# Designing a Minibinder for a Kineosporia Oxidase Family Protein

The target is a pyridoxamine 5'-phosphate oxidase family protein from Kineosporia.

Target sequence: MTSTDQQPGSAAPPAAAESDGVREVSVRVLDRQECLDLLATAQIGQLVFTYQAMPDVLPVNVAVADDVLLIPFADGSMIERAARNTVVAFHVDKIDEDTHLGWSVTVVGRSFELREGDSLAGRQVKKPKAWMPGRHDRTLAVALERVTGRYLEPPVK

Starting minibinder sequence: MTLREELRRLIENFVASLDKQVEIFNKMGDDEAFRAFPRMEVEQLAARHGEVDKEALLAVINDPSLDIREVLRRMGEVLKRALN

Here is the predicted structure of the unmutated complex.
Amino acid sequence: MTSTDQQPGSAAPPAAAESDGVREVSVRVLDRQECLDLLATAQIGQLVFTYQAMPDVLPVNVAVADDVLLIPFADGSMIERAARNTVVAFHVDKIDEDTHLGWSVTVVGRSFELREGDSLAGRQVKKPKAWMPGRHDRTLAVALERVTGRYLEPPVK
Amino acid sequence: MTLREELRRLIENFVASLDKQVEIFNKMGDDEAFRAFPRMEVEQLAARHGEVDKEALLAVINDPSLDIREVLRRMGEVLKRALN
């Protein structure tokens, strides 16, 4: 990764017409609904948060509900210590290492703990399944304040 | 711990973690999402600590000519001034 990344938030043009022997792909910027649809297919991603001004990354289970991400967590976890009532980011991608085709989605928003009996928009919220051992009865909600994404596809002829 | 000691600790950690922050944000691959994260974090910090120069920090974050490493580096310089 270089410090001169392409600007993925704008309408990225297709890759050059000549793609033979080149690992470059056509980049398409996703709209909000496309990002949400892709997020809904993901079960695991990376939560980025700050603890005492030290950024960290934690793999987490995720589900999308209404206008939030739902992330299960346990007592004693770093989420309990550092990722509630603050700004966090969440990132997930499904990109093939060899072809570089696939997609990525990033969310940035404020987090809060979703308490038992809380509802979002008056609807019951389905809790995501946790893969880690132990009880993950607590749920972090992350507001979908900024949602961006890119689809990496074969070059147009 | 006093508010001033808390602020000193946060700023020292921010400056010391520059390379790690850059590595994390580069992995995500989205410069505008990266700027949104520090922008929102600065709002929280300035709301709690009046000595933080919020406008100078936002000017750095919003400068499109700076990549994320340079944004974070300059944020550290601005933050350190709050300790004077």

All structures and outcomes described here are computed predictions, not measurements, and real binding may differ.

## Variant 1: M28V

M28V shortens Met28, which sits at the end of the binder's first helix and rests against the target's Val48 and Thr106. The predicted effect on binding is negative, and the starting sequence remains the working design.

The variant cannot be placed reliably on the target. Valine may be too short to reach the strand surface that methionine covers.

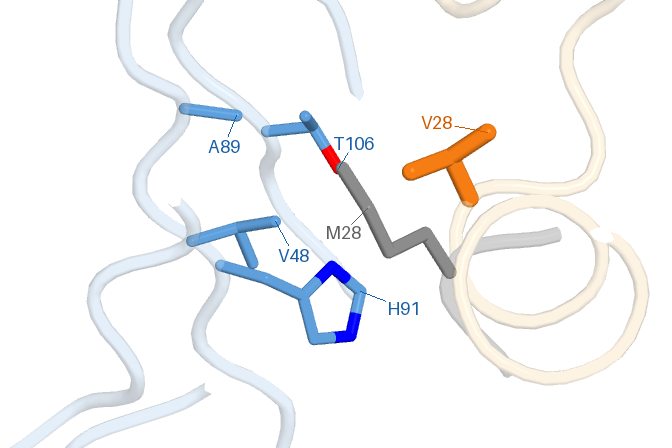
M28V beside the target's Val48, Ala89, His91 and Thr106, with the old side chain gray, the new one orange and target residues blue. Throughout, dashed lines are the polar contacts of just the one model drawn; the discussion ignores those that don't recur across predictions.

## Variant 2: R9E+A59R

R9E reverses the charge of Arg9, a first-helix residue that grazes the target's Gln52. A59R replaces Ala59 in the third helix, which has no lasting target contact. Against the target, the pair makes for a worse predicted binder and is set aside.

No dependable binding arrangement emerges. Altered charge distribution may be responsible, but the two changes cannot be judged separately.

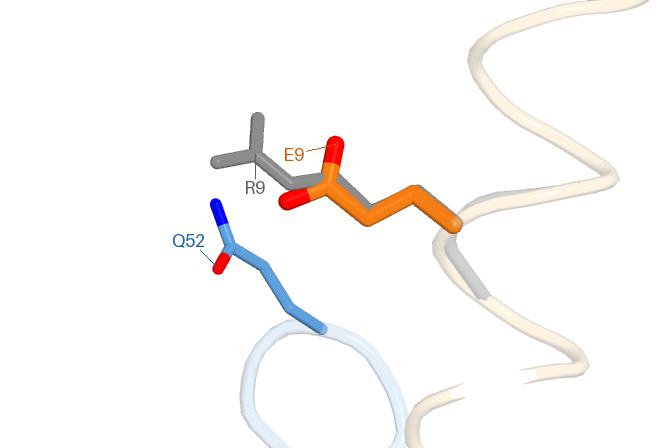
R9E near the target's Gln52, with the variant overlaid on the earlier design's pose.

## Variant 3: M28I

M28I puts a branched side chain where the binder's Met28 meets the target's Val48 and Thr106. The computed outcome for binding is essentially no change, so the working design keeps methionine.

Ile28 only brushes the target's Val48, His91 and Thr106. The binder's Phe37 gains contact with target Val48 as Ile24 loses it, but Phe37 leaves target Val108, and the hydrogen bond from the binder's Gly29 backbone to target Arg150 disappears. Isoleucine, a carbon larger than valine, may fill just enough space for the interface to readjust.

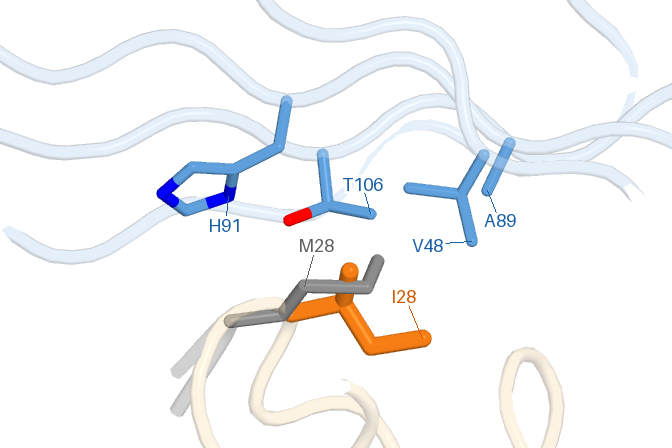
M28I with the target's Val48, Ala89, His91 and Thr106.

## Variant 4: I11T+K80L

I11T makes a first-helix position polar, while K80L removes a charge from the fourth helix. Neither Ile11 nor Lys80 consistently touches the target. In the prediction, I11T+K80L seems to diminish affinity, and it is dropped.

The complex becomes uncertain, and direct contacts do not explain why. Either change might disturb the binder's own fold.

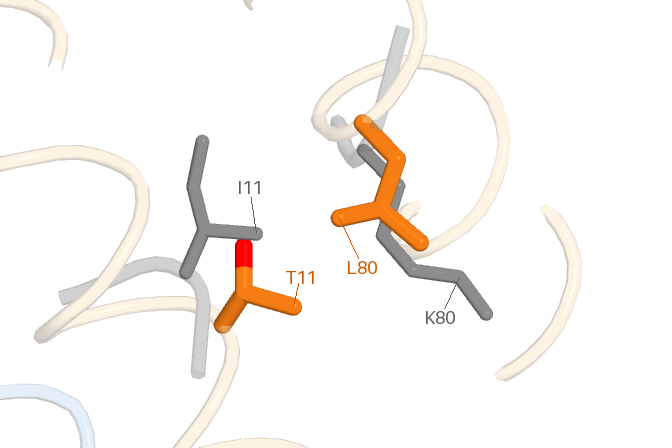
I11T+K80L, with no target residue close enough to draw.

## Variant 5: I24F

I24F enlarges Ile24, which lies in the first helix against the target's Val48, Pro55, Asp56 and Val57. The expected consequence is weakened binding, so isoleucine stays.

The variant finds no well-defined position on the target. Both side chains are hydrophobic, which suggests a problem of shape: a rigid aromatic ring may not fit where isoleucine nestles.

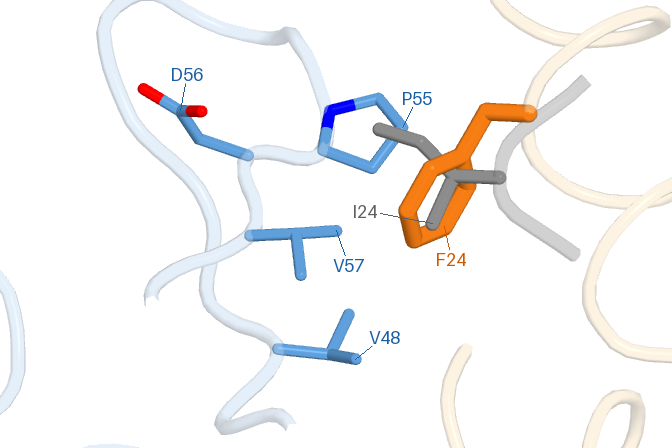
I24F among the target's Val48, Pro55, Asp56 and Val57.

## Variant 6: Q21H

Q21H replaces Gln21, a first-helix residue lying against the target's Pro55. The modelled effect on binding is positive, and this variant becomes the working design.

His21 keeps the proline contact. Elsewhere, the binder's Ser17 leaves target Met54, and its Gly29 and Asp30 lose their hydrogen bonds to target Arg150 and Thr148. The contacts alone therefore do not explain the gain, although a flat imidazole may sit against the proline ring better than a flexible glutamine does.

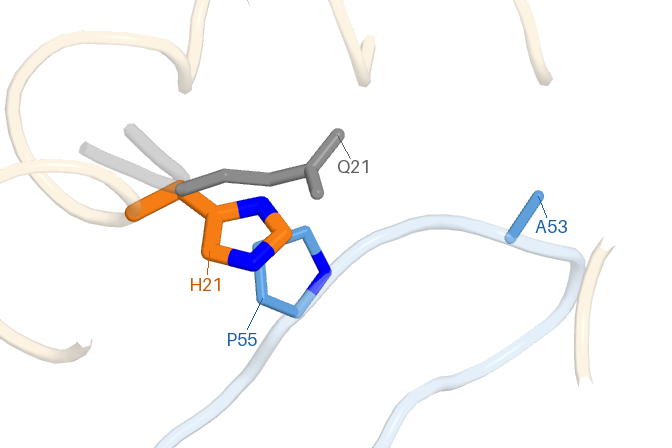
Q21H beside the target's Ala53 and Pro55.

## Variant 7: E6L+F14R

Both changes fall in the first helix, where Glu6 has no stable target contact and Phe14 lightly touches the target's Ala53. E6L+F14R makes for a far worse predicted binder and is not kept.

Its placement is unresolved. Arginine may be costly in the nonpolar surroundings of the target's Ala53, or the binder may need the aromatic ring for its own packing. A contribution from E6L cannot be excluded.

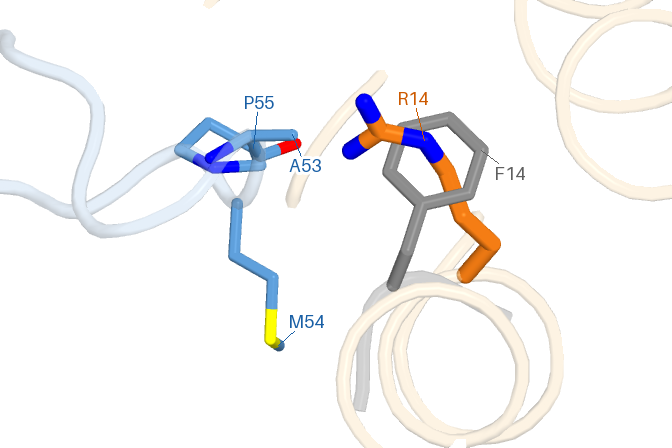
F14R near the target's Ala53, Met54 and Pro55, superimposed on the earlier design's pose.

## Variant 8: I11V+M28I

Two changes are made to the first helix: I11V+M28I. In the working design, Ile11 makes no regular target contact, and Met28 leans on the target's Thr106. The predicted outcome for binding is an improvement, and both are carried forward with Q21H.

Val11 stays out of the interface, Ile28 retains the threonine contact, and the binder's Asp30 settles against target Thr148. M28I alone is neutral in the starting sequence, so the gain could come from Val11, from the pairing, or from Ile28 behaving differently alongside His21.

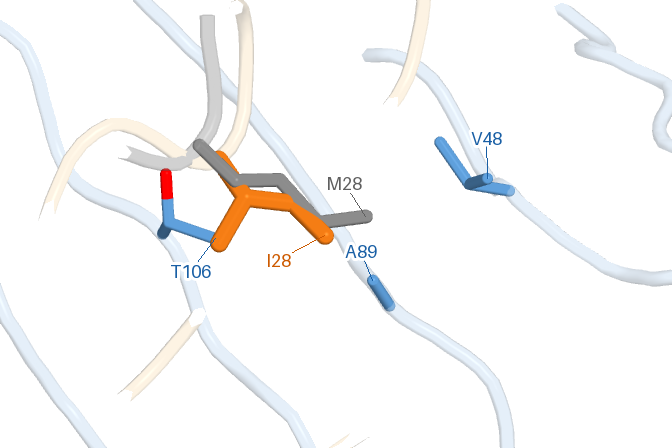
M28I with the target's Val48, Ala89 and Thr106.

## Variant 9: M40Q

M40Q puts an amide in place of Met40, which extends from the second helix onto the target's Val87. The change seems to diminish predicted affinity sharply, and methionine is retained.

No reliable complex is obtained. Glutamine is similar in length to methionine, so polarity is the likely cause: a valine side chain offers no hydrogen bonds to replace those an amide makes with water.

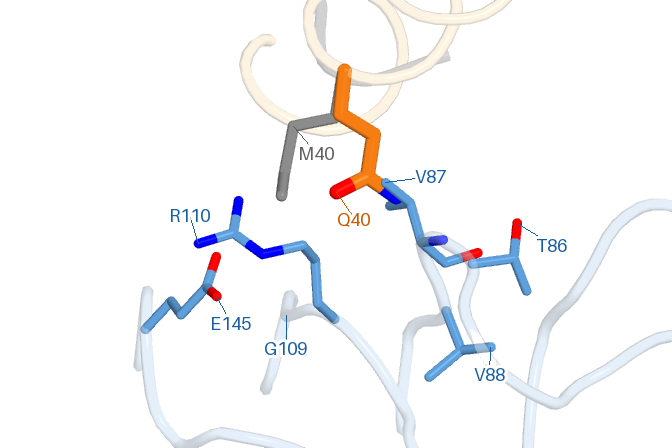
M40Q overlaid on the earlier design's pose, near target residues including Val87, Gly109 and Arg110.

## Variant 10: K20Q

K20Q neutralizes Lys20 in the first helix. This lysine lies along the target's Pro55, hydrogen-bonds to its backbone and forms a salt bridge with target Asp56. The computed consequence is greatly weakened binding, and the working design is unchanged.

The new contacts cannot be assigned with confidence. Glutamine can donate hydrogen bonds, but it is shorter and uncharged, so the lost reach and salt bridge probably matter.

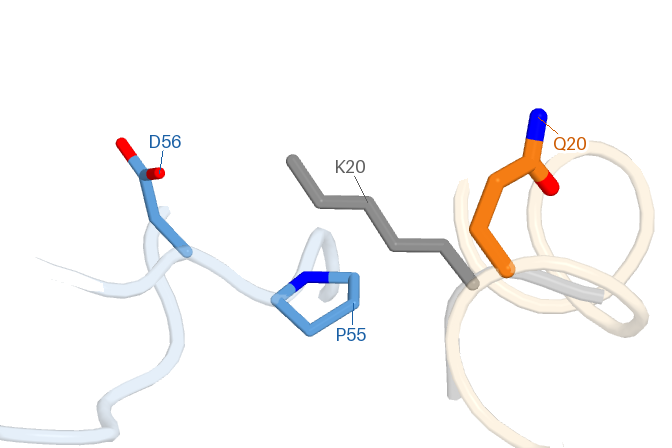
K20Q beside the target's Pro55 and Asp56, shown in the earlier design's pose.

## Variant 11: H21Q

H21Q restores the original glutamine where the binder's His21 meets the target's Pro55. The predicted effect on binding is strongly negative, so histidine stays.

The binder no longer has a clear docking position. This reversal supports the idea that a ring suits the proline, and its size hints that His21 matters more once Val11 and Ile28 are present.

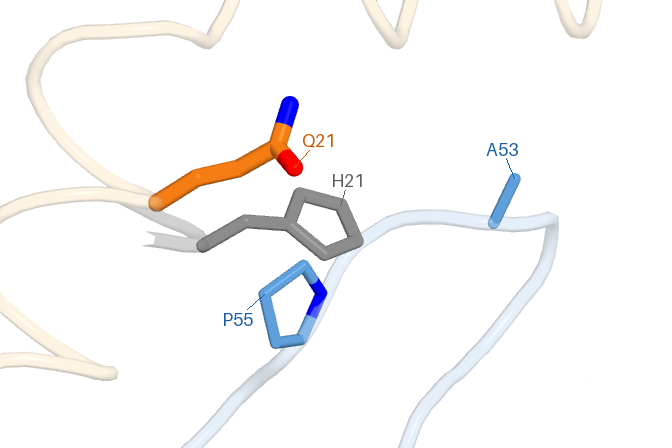
H21Q with the target's Ala53 and Pro55.

## Variant 12: N13M+E41N

N13M replaces first-helix Asn13, which hydrogen-bonds to the backbone of target Gln52 and contacts target Met54. E41N replaces second-helix Glu41, which only skims the target's Thr50 and Val87 in the working design. Together they make for a much worse binder in the model and are discarded.

The bound geometry is uncertain. Methionine cannot reproduce asparagine's side-chain hydrogen bond, a plausible cause, but neither change is tested alone.

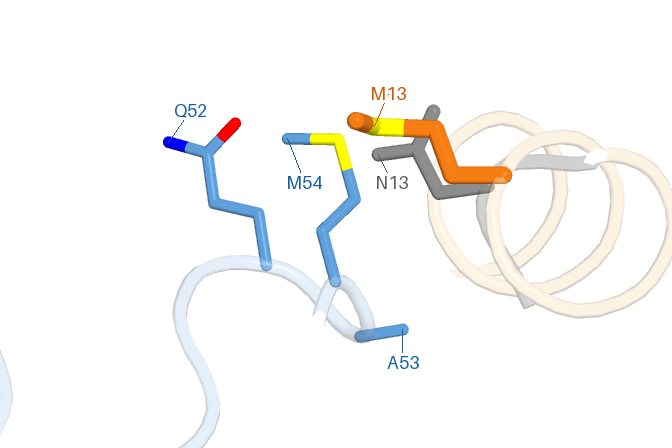
N13M laid over the earlier design's pose, beside the target's Gln52, Ala53 and Met54.

## Variant 13: L3K+H21Q

The first helix receives L3K+H21Q. Leu3 has no persistent target contact, whereas His21 rests on the target's Pro55. The expected outcome for binding is a steep decline, and neither change is adopted.

Again there is no trustworthy placement. H21Q alone produces a large decline in the same working design, so it could account for this one, leaving the effect of L3K unknown.

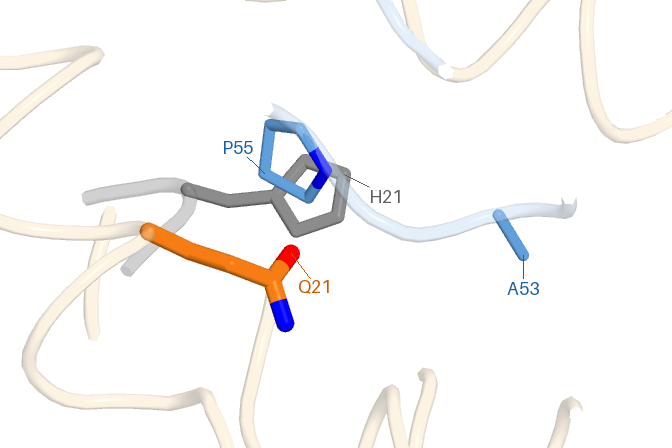
H21Q next to the target's Ala53 and Pro55.

## Variant 14: A33M

A33M lengthens Ala33, a second-helix residue in glancing contact with the target's Val108, Arg146 and Thr148. It seems to diminish modelled affinity greatly, and alanine remains.

The prediction settles on no convincing interface. Alanine's light contacts need not mean spare room: its small size probably lets the helix approach the target's strands, and methionine may hold them apart.

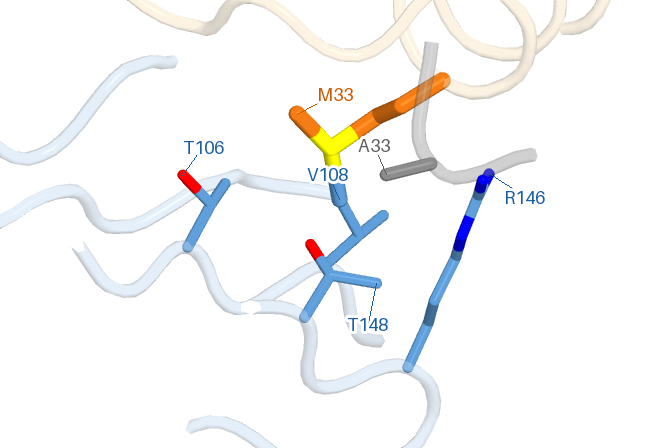
A33M among the target's Thr106, Val108, Arg146 and Thr148.

## Variant 15: P38Y

P38Y replaces Pro38, which lies within the second helix and makes no sustained target contact. The predicted consequence is greatly strengthened binding, and the change joins the working design.

Tyr38 does not engage the target either. Elsewhere, the binder's His21 gains a hydrogen bond to the backbone of target Ala53, its Phe25 meets target Val48, and its Ala36 meets target Arg146, while its Asp30 no longer lies snugly against target Thr148. Proline lacks the backbone NH needed for regular helical hydrogen bonding, so its removal may let the helices seat better. Whether tyrosine itself matters is untested.

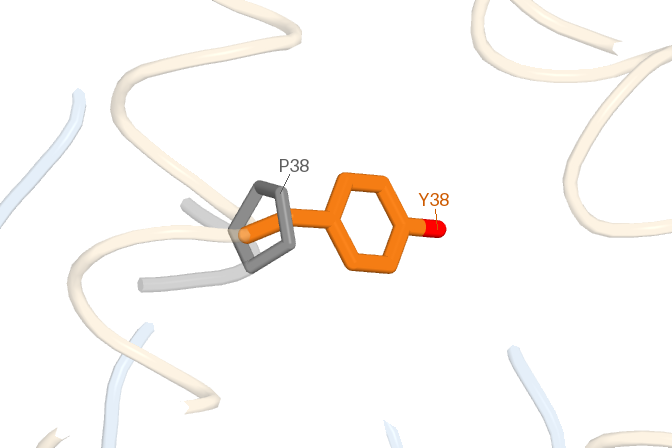
P38Y, with no target residue near enough to be shown.

## The resulting design

The best design overall is I11V+Q21H+M28I+P38Y, predicted to bind far better than the starting sequence and with a confidently modelled interface.

Final sequence: MTLREELRRLVENFVASLDKHVEIFNKIGDDEAFRAFYRMEVEQLAARHGEVDKEALLAVINDPSLDIREVLRRMGEVLKRALN

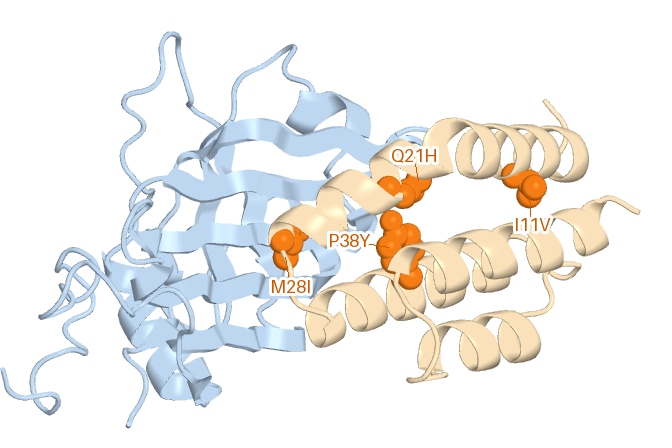
The whole final complex, with the target pale blue, the binder pale orange and side chains that differ from the start as orange spheres.

## What this target wants from a binder

The predictions favor two helices laid across the target's largely nonpolar strand surface. On the binder's first helix, they favor a positive Lys20 for target Asp56 and the Pro55 backbone, a His21 ring against that proline, and an aliphatic Ile24 against target Val48, Pro55 and Val57. The binder's Asn13 adds a hydrogen bond to the target's Gln52 backbone, and its position 28 accepts methionine or isoleucine.

On the second helix, the favored pattern is a small Ala33, an aromatic Phe37 spanning target Thr50, Val87, Val88, Ala89 and Val108, and a hydrophobic Met40 on target Val87. Around these, the binder's Asp30, Glu32 and Glu41 make polar links to target Thr148, Arg146 and Thr50, respectively. These links, like the roles of Asn13 and Phe37, rest on modelled contacts without isolated tests.

The predictions disfavor phenylalanine at binder position 24, valine at 28, methionine at 33, and glutamine at 20, 21 or 40. They also favor tyrosine over proline at 38, suggesting that the shape of a binding helix deserves attention even at positions that do not touch the target.